Researcher: The binder covers a surface of a PadR family transcriptional regulator from Acidobacteriota, where a helical patch adjoins strands bearing a tryptophan and basic residues. The binder is an antibody Fv.

Target: MATNESDLVQGTLDVLILKALALQELHGMGISRRIGQMTNGAFDVKPGSLFPALHRMEEAGWLTSNWGQAETNRRAKFYALTKTGRKQLRTETERWARISFAMGAALGIGQEAL

Starting design: VH: EVQLQESGPSLVKPSQTLSLTCSVTGDSVSSKAWSWIRKFPGNKLEYMGYILSSGNTGYHPSLKSRISITRDTSKNQHYLQLSSVTTEDTATYYCANDGLDYWGEGTLVTVSA VL: DIVLTQSPATLSVTPGDSVSLSCRASQSVEVMLHWYQQKSHESPRLLIKYASVRLSGIPSRFSGSGSGTDFTLSINSVETEDFGMYFCQQDYANIPTFGGGTKLEIK

Modeller: Every structure and outcome here is computed, and none rests on a binding measurement. H: and L: mark the binder's heavy and light chains, target residues have no prefix, and numbering is sequential along each chain.

The heavy chain starts over strand residues N66 to Q69 and R75. The light chain covers helical residues P47, G48, F51, P52 and H55, and also reaches R75.

Researcher: In CDR-H1, H:K32 only grazes N66. What does H:K32R do?

Modeller: It outperforms the start in silico and becomes the running best. Arginine brushes both S65 and N66, and its longer reach may allow a hydrogen bond to the S65 backbone.

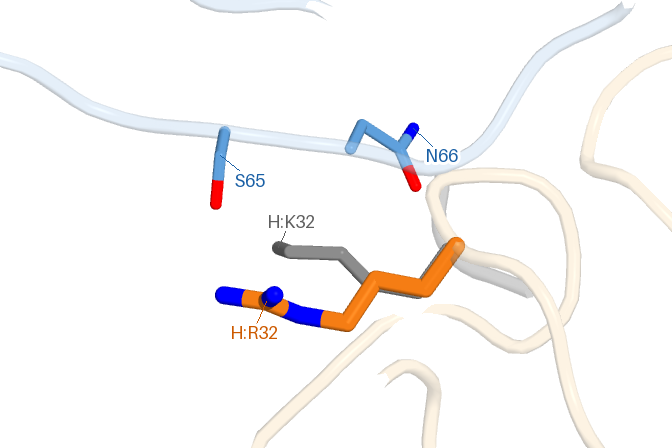
H:K32R beside S65 and N66, with the old side chain gray, the new one orange and target residues blue. In every panel, a dashed line is a polar contact in that particular model; some don't hold up in repeat predictions, and the text doesn't count them.

Researcher: And L:L55M, where the CDR-L2 leucine lightly touches H55?

Modeller: The mutant comes out about level, so leucine stays. Methionine rests more fully against H55, apparently to little benefit.

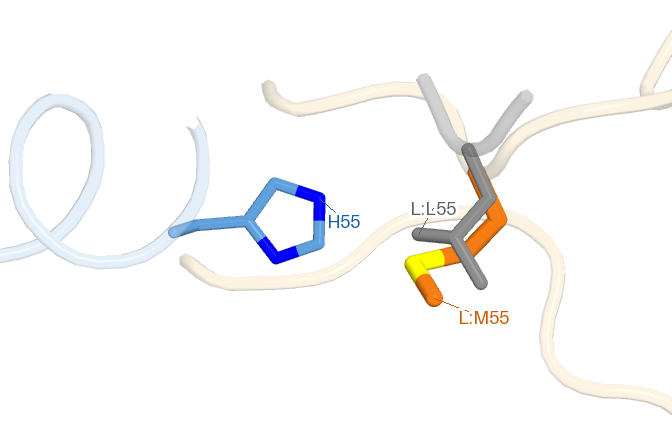
L:L55M beside H55.

Researcher: H:N56 in CDR-H2 hydrogen-bonds to Q69, and H:G99 in CDR-H3 skims W67. What about H:N56S/H:G99D?

Modeller: In silico the pair outperforms the running best, and both swaps carry forward. H:D99 hydrogen-bonds to W67 and forms a salt bridge with K77, while H:S56 only grazes Q69 and L:P96 eases off R75. Placing an acid beside K77 is the likelier source of the gain, though this mutant doesn't separate the swaps.

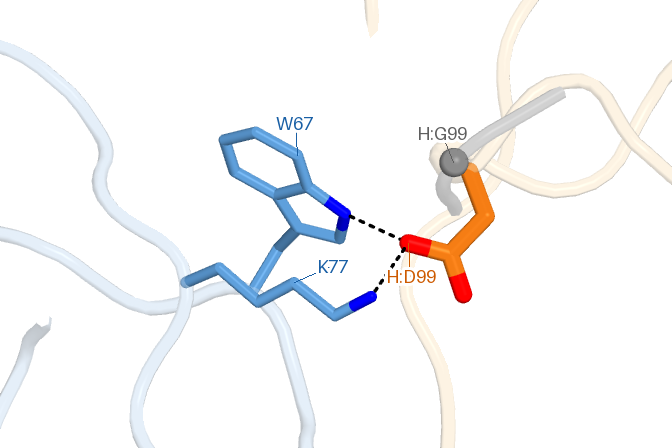
H:G99D with W67 and K77.

Researcher: H:Y50 in CDR-H2 lies against R75, which L:P96 in CDR-L3 now just brushes. How does H:Y50D/L:P96K fare?

Modeller: It underperforms in silico. H:D50 forms a salt bridge with R75, and L:K96 grazes W67. Despite some new contacts elsewhere, R75 loses its salt bridge with H:D98 and its hydrogen bond with framework residue H:Y47, and H:A33 leaves W67. The new acid may merely replace an existing partner of R75 while sacrificing aromatic packing.

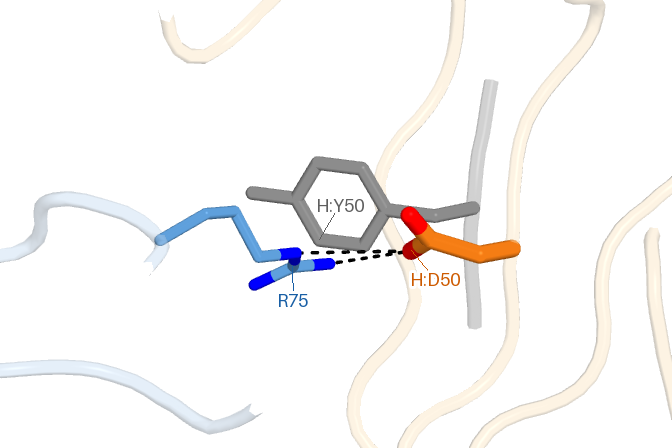
H:Y50D beside R75.

Researcher: What of L:Y50Q/L:A93G? The CDR-L2 tyrosine sits against F51 and H55, and the CDR-L3 alanine just reaches R74.

Modeller: This mutant underperforms by a wide margin in silico. Glutamine keeps F51 and hydrogen-bonds to Y79, but cedes H55 to L:K49. Heavy-chain contacts with W67 and R75 also drop away. Losing the ring could be responsible, as could a more flexible loop with glycine.

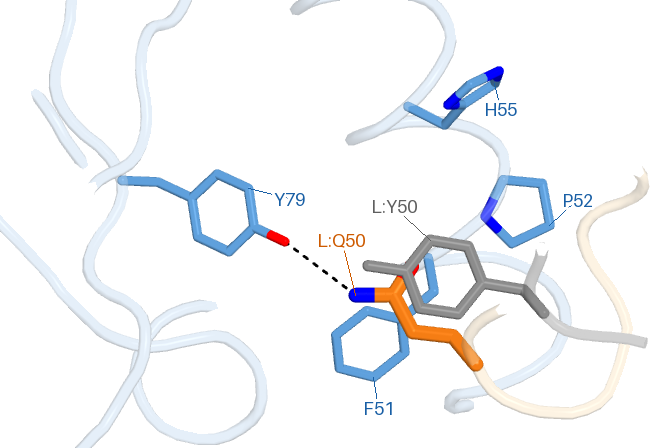
L:Y50Q among F51, P52, H55 and Y79.

Researcher: H:R32 hydrogen-bonds to the S65 backbone, while H:D98 in CDR-H3 lies on W67 and pairs with R75. What happens with H:R32H/H:D98Y?

Modeller: It badly underperforms in silico, and no reliable binding arrangement emerges, so there are no new contacts to read. Trading R75's acidic partner for a bulky ring is a plausible cause, but the histidine may contribute.

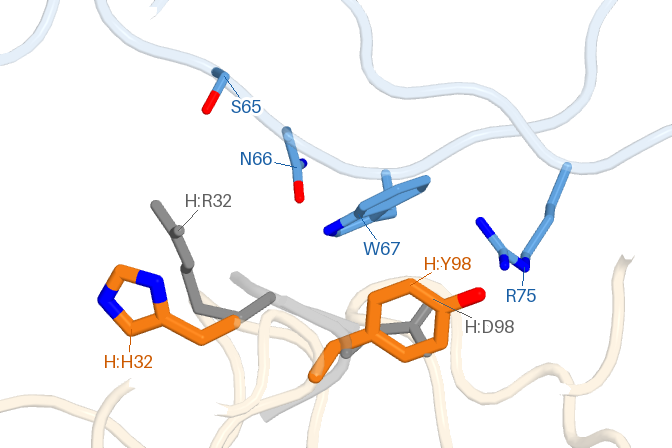
H:R32H/H:D98Y with S65, N66, W67 and R75.

Researcher: Take H:S31Q/L:V31W. The serine's backbone hydrogen-bonds to N66, and the CDR-L1 valine nestles against P47 and G48.

Modeller: The pair greatly underperforms in silico, leaving the antibody's placement uncertain. Valine lies close to the helix at a glycine, where tryptophan may not fit, although the glutamine can't be cleared of blame.

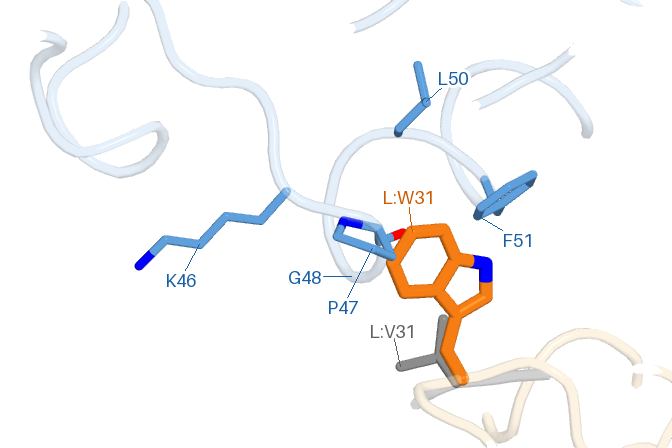
L:V31W overlaid on the earlier design's pose, near P47, G48 and F51.

Researcher: H:R32K/L:E30D reverts the arginine that bonds to S65 and shortens a CDR-L1 glutamate at the edge of P47. What follows?

Modeller: It roughly ties in silico, and neither swap is kept. Lysine only grazes N66, while aspartate settles against P47. A loss and a gain may cancel, or both may matter little in this background.

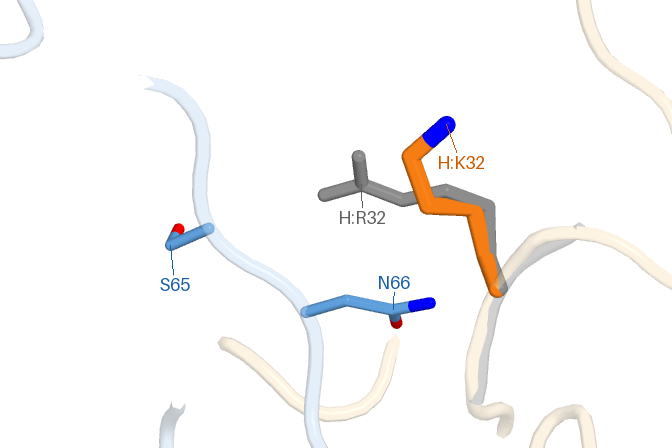
H:R32K beside S65 and N66.

Researcher: H:L52 in CDR-H2 spans W67, G68 and R75, and the L:Y92 backbone hydrogen-bonds to R74. What about H:L52R/L:Y92N?

Modeller: In silico it underperforms severely. Arginine lies along G68 and Q69, away from W67 and R75, and L:N92 makes no lasting contact. R75 also loses H:Y47 and H:D98. A positive charge probably sits poorly so near R75, though the lost R74 bond may matter too.

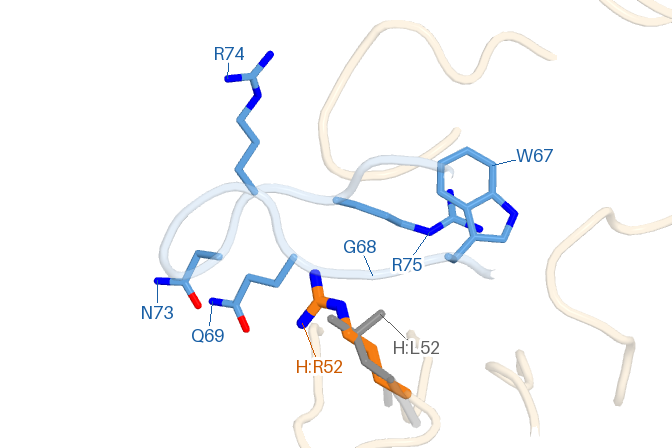
H:L52R with W67, G68, Q69, R74 and R75.

Researcher: And L:M32L, at the CDR-L1 methionine resting on F51?

Modeller: The prediction hardly moves, so methionine remains. Leucine covers F51 too, suggesting that either hydrophobic side chain serves this ring.

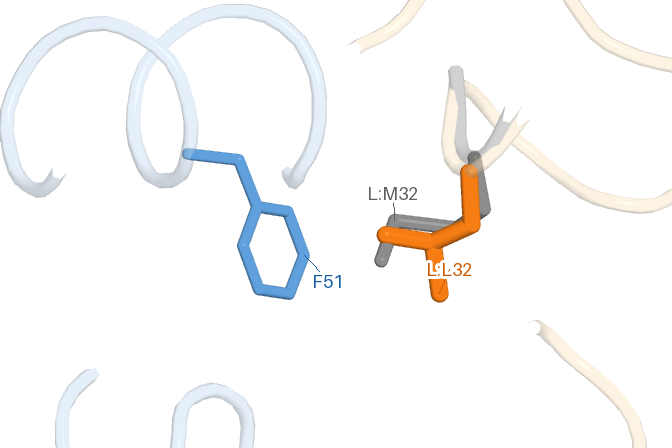
L:M32L beside F51.

Researcher: How about H:L52I/L:L55F, changing the leucine on W67, G68 and R75 and the one that skims H55?

Modeller: That mutant underperforms heavily in silico. Isoleucine keeps the same partners, phenylalanine leans on H55, and L:Y50 gains P52. The contacts don't explain the drop.

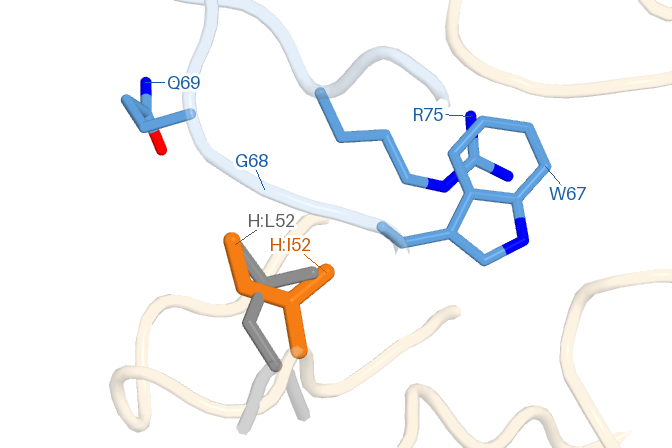
H:L52I with W67, G68, Q69 and R75.

Researcher: H:D99 engages W67 and K77, while L:E30 brushes P47. What does H:D99Y/L:E30F give?

Modeller: It underperforms sharply in silico, with no trustworthy placement on the target. Tyrosine can't supply the salt bridge to K77, which may be the cause, but either new ring could also crowd the interface.

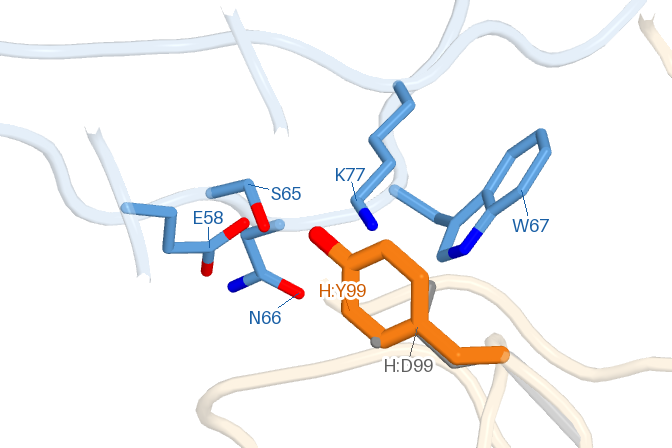
H:D99Y overlaid on the earlier design's pose, near E58, W67 and K77.

Researcher: And H:D99G/L:A93G, with glycine replacing both that partner of W67 and K77 and the alanine grazing R74?

Modeller: In silico this greatly underperforms the running best. H:G99 loses the hydrogen bond and salt bridge, while L:G93 still grazes R74. W67 picks up other contacts, but R75 loses H:Y47, H:L52 and H:D98. This fits an anchoring role for H:D99, although L:A93G also appears in an earlier large drop.

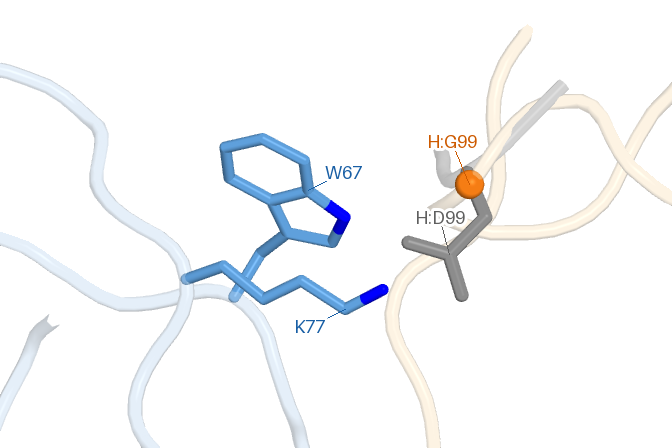
H:D99G with W67 and K77.

Researcher: L:Y50M/L:A93P changes the tyrosine on F51 and H55 and the same alanine by R74. How does it do?

Modeller: It underperforms by a long way in silico. Methionine keeps F51 and H55, and proline skims R74 and R75, yet heavy-chain contacts with W67 and R75 are lost. The helix may favor an aromatic partner, or CDR-L3 may need its alanine. Both L:Y50 mutants also alter L:A93, so the explanations can't be separated.

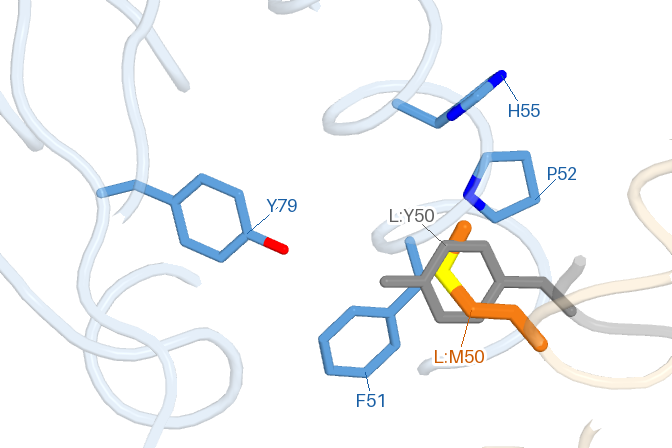
L:Y50M among F51, P52, H55 and Y79.

Researcher: What about H:Y50E/L:P96D, at the tyrosine lying against R75 and the proline just touching it?

Modeller: The mutant underperforms drastically in silico, and its position on the target is unresolved. Added acids near H:D98 may repel one another, and the tyrosine's packing is gone. Both mutants that replace this pair fare poorly.

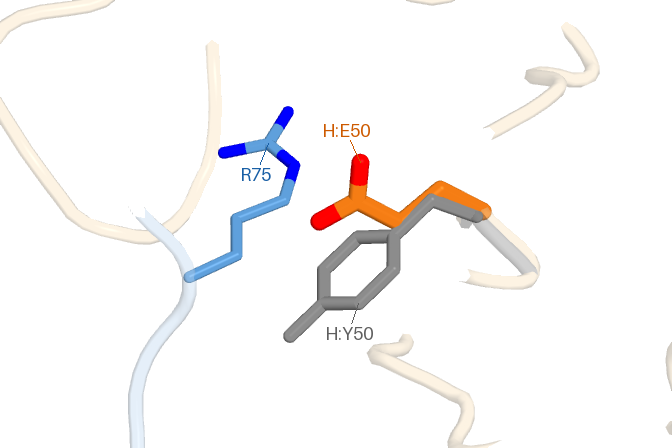
H:Y50E overlaid on the earlier design's pose, beside R75.

Researcher: H:S56 has slight contact with Q69, as L:L55 does with H55. What comes of H:S56T/L:L55F?

Modeller: It underperforms in silico. Threonine still only grazes Q69, and phenylalanine presses against H55, so the contacts offer no clear reason. Both mutants containing L:L55F lose ground, which casts suspicion on it without isolating it.

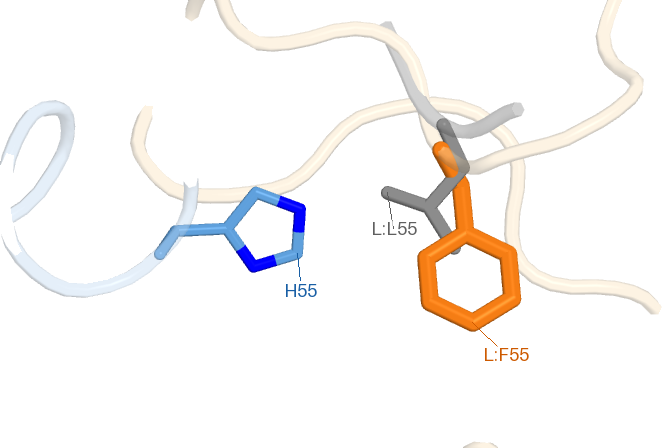
L:L55F beside H55.

Researcher: And H:D98E/L:E30D? The aspartate lies on W67 and pairs with R75, and the glutamate brushes P47.

Modeller: This pair outperforms the running best in silico, and both swaps are kept. H:E98 retains W67 and the salt bridge while also lying against R75, and L:D30 settles on P47. R75 loses its bond to H:Y47 but gains a salt bridge with L:D91 and packing from L:P96. The longer acid probably seats R75 better between the chains. L:E30D appears earlier in a tie, but never alone, so it may share the credit.

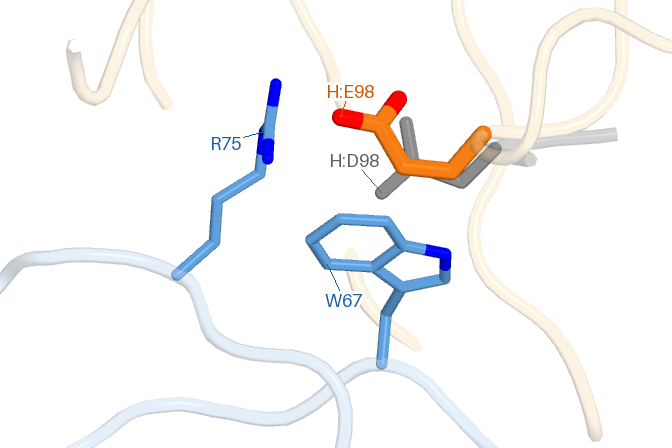
H:D98E with W67 and R75.

Researcher: Which design is the best overall?

Modeller: That one, carrying H:K32R/H:N56S/H:D98E/H:G99D/L:E30D. It far outperforms the start in silico, and its interface is predicted with confidence.

Final design: VH: EVQLQESGPSLVKPSQTLSLTCSVTGDSVSSRAWSWIRKFPGNKLEYMGYILSSGSTGYHPSLKSRISITRDTSKNQHYLQLSSVTTEDTATYYCANEDLDYWGEGTLVTVSA VL: DIVLTQSPATLSVTPGDSVSLSCRASQSVDVMLHWYQQKSHESPRLLIKYASVRLSGIPSRFSGSGSGTDFTLSINSVETEDFGMYFCQQDYANIPTFGGGTKLEIK

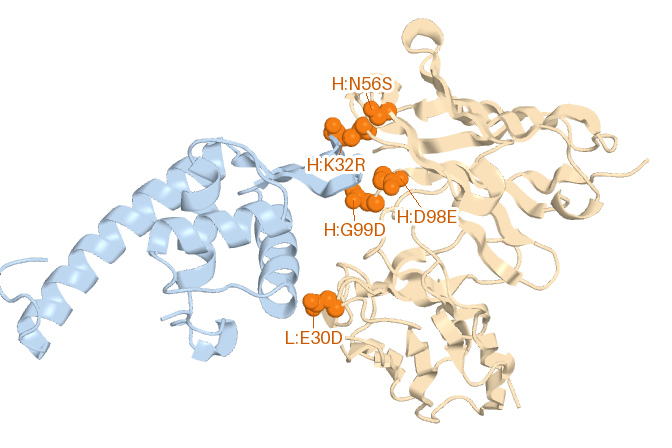
The final complex, with the target pale blue, the binder pale orange and side chains that differ from the start as orange spheres.

Researcher: So what does this target want from a binder?

Modeller: The predictions favor CDR-H3 acids facing the basic strand residues: glutamate at H:98 for R75, and aspartate at H:99 for K77 and a hydrogen bond to W67. Around them they favor uncharged packing, with H:Y50 and L:P96 against R75, and H:A33 and H:L52 against W67. CDR-L3 adds the acid L:D91 and backbone hydrogen bonds at R74 and R75, and arginine at H:32 helps at least in the starting background.

On the helix, the favored design keeps compact L:D30 and L:V31 by P47, methionine or leucine at L:32 on F51, and aromatic L:Y50 across F51 and H55.

The warnings come from paired swaps, so they are less certain. The predictions disfavor large rings at H:98, H:99, L:31 and L:55, charges at H:50, H:52 and L:96, and glycine or proline at L:93. They also suggest that a new salt bridge is a poor bargain when it displaces the partners R75 already has.